The starting design was a nanobody (VHH) set against a bacterial VapC45 PIN-like domain-containing protein, of which the sequence here may be a single domain. All structures and binding effects below came from computation rather than measurement.

Target: MKFFFDNNLPPRLAKAIDALLEPPNEAVHLTGLFEPGIPYVDWIRRLADERDWIIISGDVRITRNPHERRAWQQAKLTAFFLKKGWINQNLWVQAAKLILWWPDIMEQAKRVEPGAGFLVPVNHTGRFEQVPLT

Starting nanobody: DVQLVESGGGLVQPGGSLRLSCAASGDISSINGVGWYRQAPGKQRELVATIHKIGSTYYADSVKGRFTISRDNAKNTVYLQMNSLRPEDTAVYYCNAFILGPGRGQDDYWGQGTLVTVSS

The two are predicted to dock like this:
């Protein structure tokens, strides 16, 4: 599985997760694939061409914008949105909590229909909240 | 709720075949997907295969090309066809229904398990 970290998350967080992943699994940050400042709609559409990307996003507001929401729905990319409170954590806490969540993220991505969206709570409960896309 | 009843487990020789069945009943309209998990003695439960409500499938690398998941919507039953069985496929196999509901998050439902033993 391939994981894409958006520009709202630290590049070093994606590198830390990538270092833990066994091949062929990988994690990449937006800055590793695209120019800084690329619009959400543009990178969503470019990743959708492969349809095997799983998105890790630090910005749940993407789902509130009708134009961006439509792009997500059309792309049929599975996405995990980190809830409010993740970005306020330092890098060490973000990494520790994301490592605890990671087995649950991988299992969820394997068993849901493509294009499903989930909220990831700050505290590791093992349960996701569904993003209301419709 | 959702009730899941597994069947079709048993003893088989290496290279043999079995078909597992998972019959679903109850509030099945919200099922997002059905999966088969297995747990070997002393190991953690692992995901084997899934079939999503839109018909797409997933297989673990250890079973690709040997196992096939399918669905009969008229019977509300999911099947796991297991071919070319190996001793390492010996486990209790569990059916899982994954449900997504508006405003509620997610729920999992599990069957009781069916034992598959592959032994020469």
């Amino acid at each position: 599985m391939k994981f894409f970290f958006d520009n709202n998350l630290p590049p070093r967080l994606a590198k830390a997760i990538d270092a833990l992943l066994e091949p062929p699994n990988e994690a990449v940050h937006l800055t590793g694939l695209f120019e800084p400042g690329i619009p959400y709609v543009d990178w969503i559409r470019r990743l959708a061409d492969e349809r095997d990307w799983i998105i890790i996003s630090g910005d749940v507001r993407i789902t509130r914008n009708p134009h961006e929401r439509r792009a997500w729905q059309q792309a049929k990319l599975t996405a995990f949105f980190l809830k409010k409170g993740w970005i306020n954590q330092n890098l060490w806490v973000q990494a520790a909590k994301l490592i605890l969540w990671w087995p649950d993220i991988m299992e969820q991505a394997k068993r849901v229909e493509p294009g499903a969206g989930f909220l990831v709570p700050v505290n590791h409960t093992g349960r996701f909240e569904q993003v209301p896309l419709t | 709720d959702v009730q899941l009843v597994e069947s079709g487990g048993g003893l088989v020789q290496p290279g043999g075949s079995l078909r597992l069945s998972c019959a679903a009943s109850g509030d099945i309209s919200s099922i997002n997907g059905v999966g088969w998990y297995r747990q070997a003695p002393g190991k953690q439960r692992e995901l084997v295969a899934t079939i999503h409500k839109i018909g797409s499938t997933y297989y673990a690398d250890s079973v690709k090309g040997r196992f096939t998941i399918s669905r009969d919507n008229a019977k509300n039953t999911v099947y796991l066809q297991m071919n070319s069985l190996r001793p390492e496929d010996t486990a209790v196999y569990y059916c899982n229904a994954f449900i997504l509901g508006p405003g509620r998050g997610q729920d999992d439902y599990w069957g009781q398990g069916t034992l598959v033993t592959v032994s020469s």

Numbering runs sequentially along each chain, not by an antibody scheme. The nanobody's framework and CDR2 lay against the end of a target helix and the loop after it. Its Tyr37 hydrogen-bonded to Glu107, Leu47 and Tyr58 rested on Lys110, Thr50 on Arg111, and His52 and Ile54 on Glu113. In CDR3, Phe98 lay against the target's Arg111 and Leu100 against Phe118. The nanobody's Gln106 hydrogen-bonded to Gln108 and, through its backbone, to Arg127, while Asp107 and Asp108 formed salt bridges with Arg127 and Arg111, respectively.

Each mutant was compared with the parent, meaning the best design up to that point.

## Gly101 to Phe

Mutating glycine 101 to phenylalanine in CDR3 left the modelled interface about the same. Glycine had only grazed the target's Gln130, and phenylalanine did likewise. The ring apparently found no useful surface to cover, and the parent was retained.

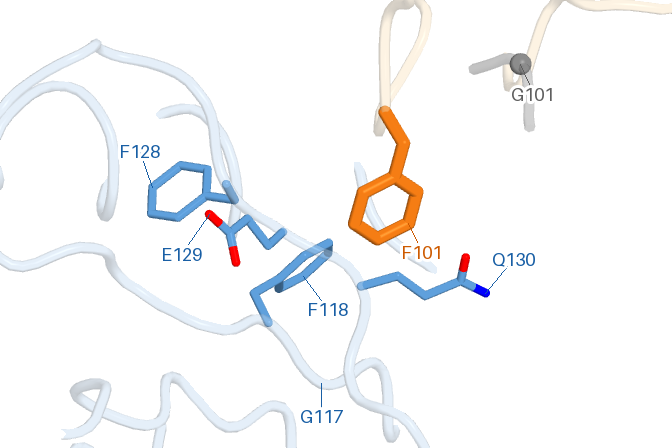
Gly101 to Phe near target Phe118 and Gln130, with the old binder laid onto the new pose; in close-ups the old side chain is gray, the new one orange and target residues blue. In every panel, a dashed line is a polar contact in that particular model; the text follows the consensus of the predictions, so the two can differ.

## Asn32 to Leu

Changing asparagine 32 to leucine in CDR1 brought a predicted loss. Asn32 had made no consistent contact with the target, and the mutant could not be placed reliably, so contacts do not explain the result. The polar side chain may have supported the nanobody's own loop structure.

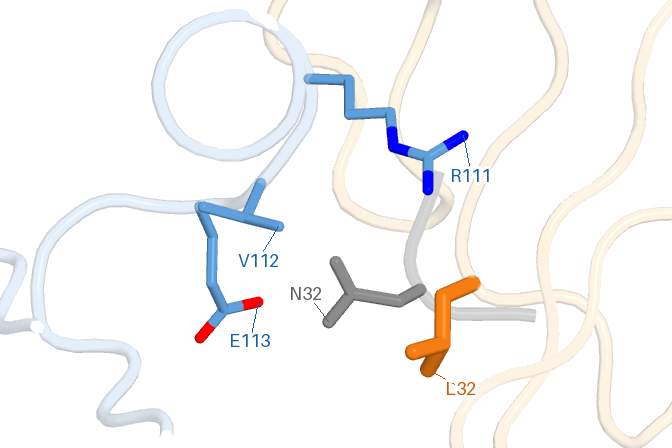
Asn32 to Leu, with target Arg111, Val112 and Glu113.

## Tyr58 to His

With tyrosine 58 changed to histidine, the modelled interface deteriorated. This CDR2 tyrosine had rested against the target's Lys110, whereas the mutant's pose was uncertain. A broad aromatic ring suits lysine's long hydrocarbon stem, and the smaller, more polar histidine probably covered it less well.

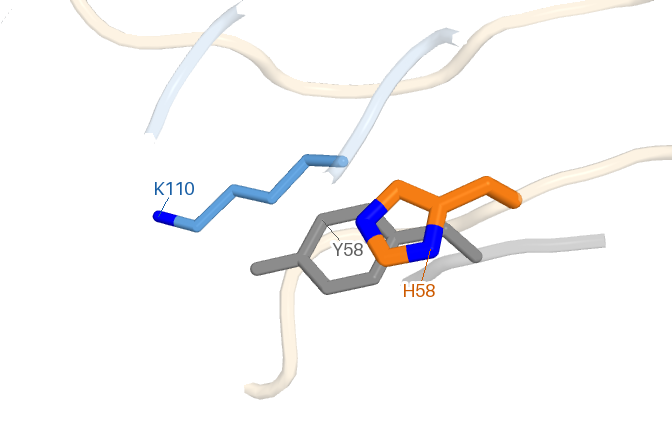
Tyr58 to His beside target Lys110.

## Asp107 to Gly

The mutation of aspartate 107 to glycine produced a large predicted loss. The CDR3 aspartate had formed a salt bridge with the target's Arg127, and the mutant had no dependable pose. Glycine both removes the side chain and loosens the backbone, so this result alone could not show that the charge mattered.

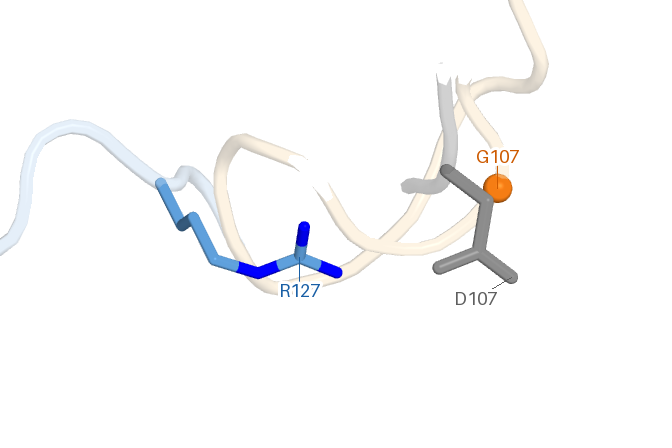
Asp107 to Gly near target Arg127, with the mutant laid onto the parent's pose.

## Asp108 to Glu

Aspartate 108 to glutamate, in CDR3, made little predicted difference. The longer acid preserved the salt bridge to the target's Arg111, although the neighbouring Gln106 and Asp107 lost their backbone hydrogen bond and salt bridge to Arg127. The parent kept its aspartate.

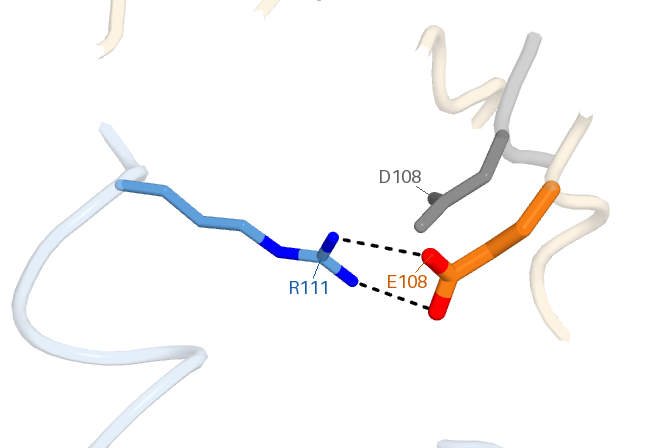
Asp108 to Glu beside target Arg111.

## Asp107 to Thr

When aspartate 107 was mutated to threonine, the modelled interface held roughly steady. The salt bridge to the target's Arg127 gave way to a glancing contact, so that ion pair seemed dispensable. The large loss with glycine more likely reflected extra flexibility or the absence of any side chain. Threonine was not carried forward.

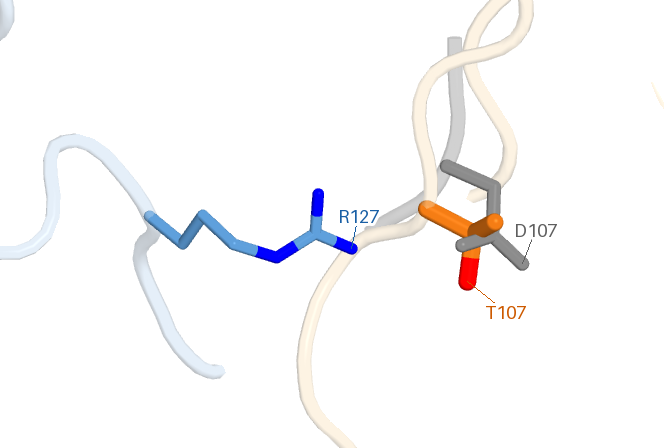
Asp107 to Thr beside target Arg127.

## Ser56 to Val

A predicted loss followed the mutation of serine 56 to valine in CDR2. Serine had no stable contact with the target and the mutant's placement was unreliable, leaving no contact to account for it. A branched, hydrophobic residue may have suited the CDR2 turn poorly.

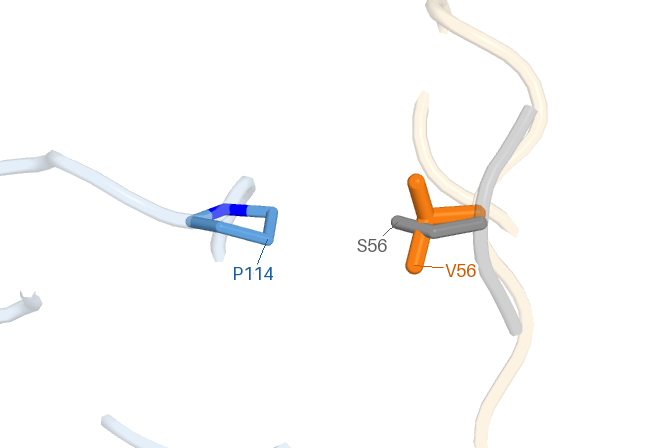
Ser56 to Val near target Pro114, with the mutant laid onto the parent's pose.

## His52 to Glu

Replacing histidine 52 with glutamate made the modelled interface deteriorate sharply. This CDR2 histidine had lain against the target's Glu113, and the mutant yielded no trustworthy pose. Repulsion between the new acid and Glu113 was a plausible cause.

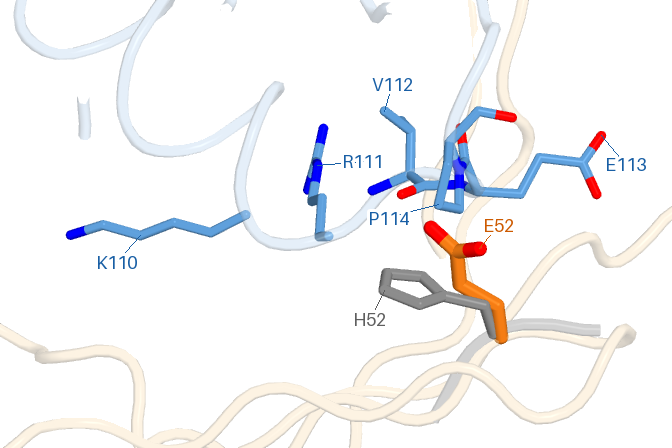
His52 to Glu near target Lys110 through Pro114, with the mutant laid onto the parent's pose.

## Thr50 to Gln

Threonine 50 to glutamine, also in CDR2, resulted in a predicted loss. The compact threonine had fitted against the target's Arg111, but the mutant could not be positioned with confidence. The longer side chain may have crowded this part of the interface.

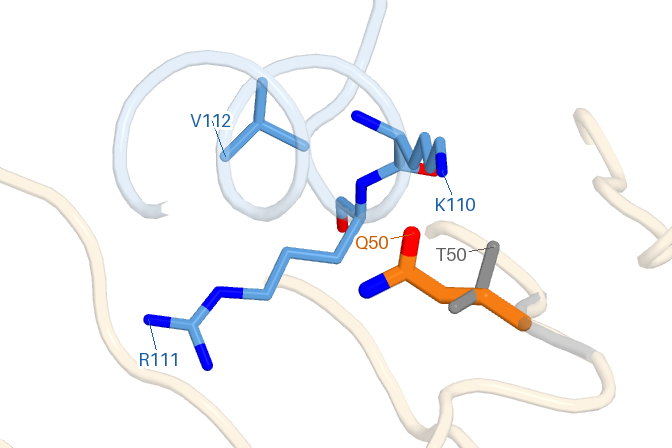
Thr50 to Gln near target Lys110, Arg111 and Val112, with the mutant laid onto the parent's pose.

## His52 to Asn

Upon mutating histidine 52 to asparagine, the modelled interface improved. Asparagine lay against the target's Glu113 as histidine had, while the nanobody's Tyr37 lost its hydrogen bond to Glu107, so the contacts offered no clear explanation. Together with the glutamate result, this suggested that a small, neutral polar group suited the spot beside Glu113. This mutant became the parent.

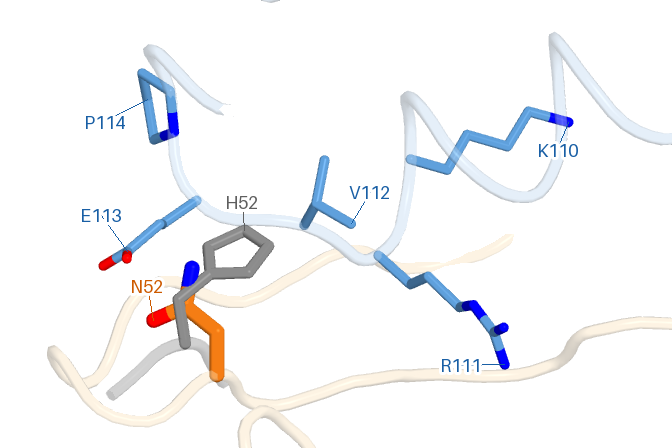
His52 to Asn, with target Lys110 through Pro114, including Glu113.

## Phe98 to Leu

Phenylalanine 98 to leucine, in CDR3, gave neither a clear predicted gain nor a loss. In the new parent, the ring covered the target's Arg111 and Val112, whereas leucine reached only Arg111. The nanobody's Tyr37 regained its bond to Glu107, and Thr50 hydrogen-bonded to the backbone of Lys110. A smaller hydrophobic residue seemed adequate, but Phe98 stayed.

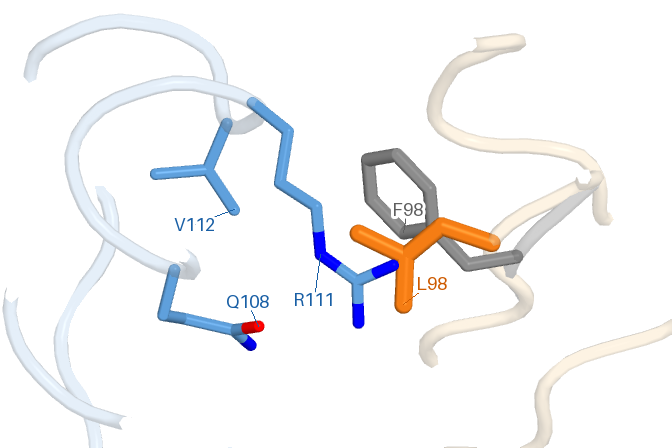
Phe98 to Leu, with target Gln108, Arg111 and Val112.

## Phe98 to Glu

Changing phenylalanine 98 to glutamate led to a large predicted loss. Where the ring had covered the target's Arg111 and Val112, no reliable pose remained. An acid near arginine might look attractive, but the tolerance for leucine suggested that this position needed nonpolar contact with arginine's stem, and that burying a charge there was costly.

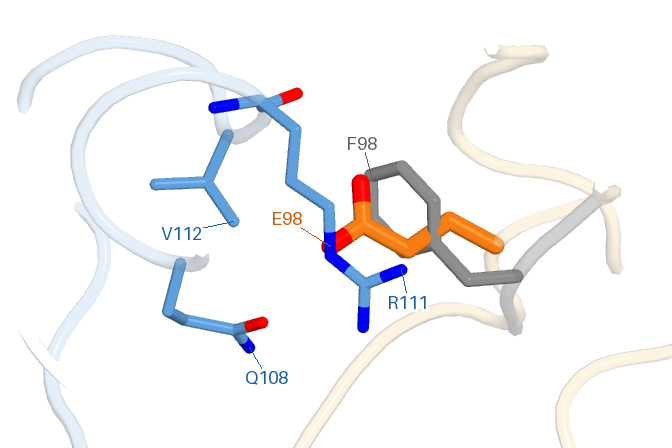
Phe98 to Glu near target Gln108, Arg111 and Val112, with the mutant laid onto the parent's pose.

## Asp108 to Glu, with Asn52

Aspartate 108 to glutamate, now in the Asn52 parent, left the modelled interface essentially level. The salt bridge to the target's Arg111 persisted. The nanobody's Tyr37 bonded to Glu107, and Gly103 made a backbone-to-backbone hydrogen bond with Gln130, without an overall benefit. Either acid appeared to serve, and aspartate was retained.

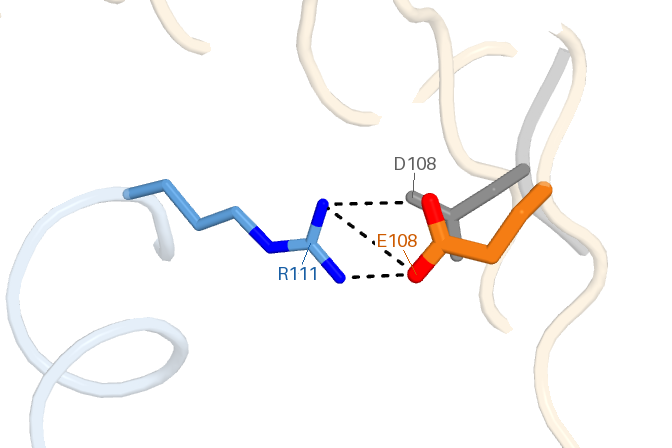
Asp108 to Glu in the Asn52 parent, beside target Arg111.

## Gly101 to Arg

Mutating glycine 101 to arginine yielded a predicted gain. In this parent, the glycine backbone already hydrogen-bonded to the target's Gln130, and arginine kept that bond. The neighbouring Pro102 now settled against the target's Gln130 and Leu133, and Tyr37 recovered its bond to Glu107.

No salt bridge appeared for the arginine, so the benefit may have come from how the loop sat. Phenylalanine had made no difference in the earlier parent, suggesting that simply replacing glycine was not enough. Arg101 was carried forward alongside Asn52.

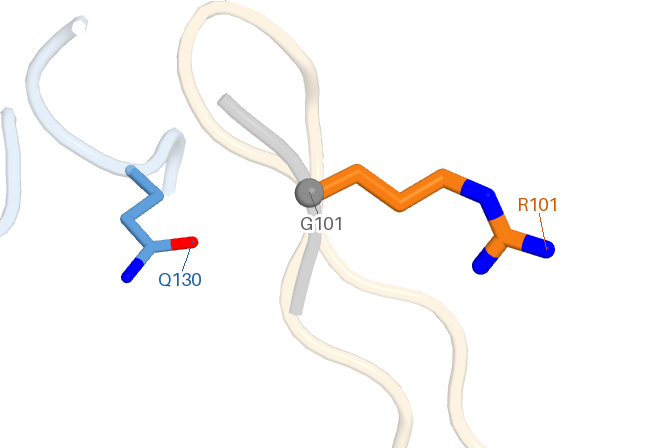
Gly101 to Arg beside target Gln130.

## Gly105 to Pro

With glycine 105 mutated to proline in CDR3, the modelled interface improved greatly. Glycine had only brushed the target's Arg127, Phe128 and Glu129, whereas proline sat firmly against Arg127. The nanobody's Arg101 switched to a backbone-to-backbone hydrogen bond with Gln130, and Pro102 gave up its contacts with Gln130 and Leu133.

Proline restricts the backbone and offers a nonpolar ring, so it probably both steadied CDR3 and covered arginine's stem. The mutation was kept.

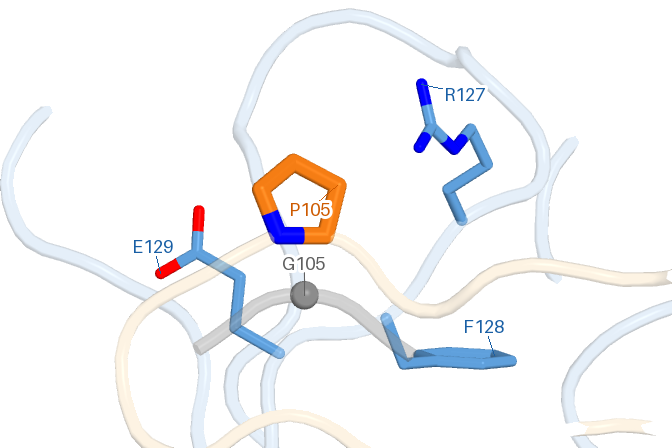
Gly105 to Pro, with target Arg127, Phe128 and Glu129.

## What the predictions favored

The best design combined histidine 52 to asparagine, glycine 101 to arginine and glycine 105 to proline. Its interface was confidently modelled and represented a large predicted gain over the start.

Final nanobody: DVQLVESGGGLVQPGGSLRLSCAASGDISSINGVGWYRQAPGKQRELVATINKIGSTYYADSVKGRFTISRDNAKNTVYLQMNSLRPEDTAVYYCNAFILRPGRPQDDYWGQGTLVTVSS

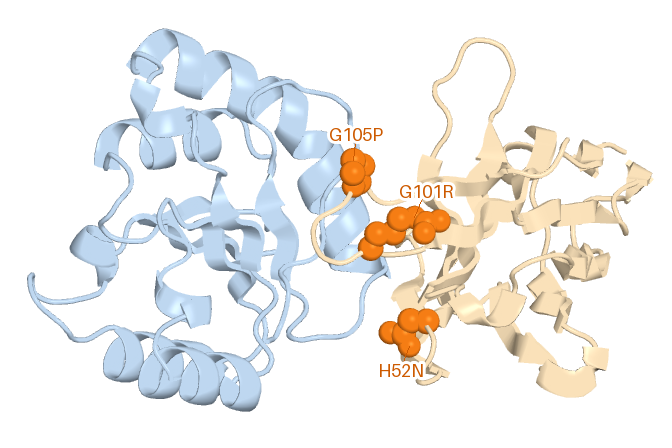
The final complex, with the target pale blue, the nanobody pale orange and the side chains that differ from the start as orange spheres.

At the target's helix, the predictions favored covering the stems of the basic residues. Against Lys110, that meant the nanobody's Leu47 and aromatic Tyr58. Against Arg111, it meant compact Thr50 and a hydrophobic residue at 98, with Asn96 hydrogen-bonding and either acid at 108 pairing with the charge. Tyr37 bonded to the target's Glu107, though that bond came and went without tracking the outcomes. Near the target's Glu113, neutral Asn52 was preferred, although only Ile54 kept a steady contact there in the final model.

Along the target's loop from Arg127 to Gln130, the predictions favored a restrained CDR3, with Pro105 against Arg127 and the backbones of Arg101, Gly103 and Gln106 bonded to the target's backbone. Leu100 covered the target's Phe118 and Gln130, and Gln106 also bonded to Gln108. Position 107 accepted aspartate or threonine.

The substitutions most strongly disfavored in the nanobody were glutamate at 52 or 98 and glycine at 107. The predictions also argued against histidine at 58, glutamine at 50, and hydrophobic replacements for Asn32 and Ser56, even though those two made no steady contact with the target.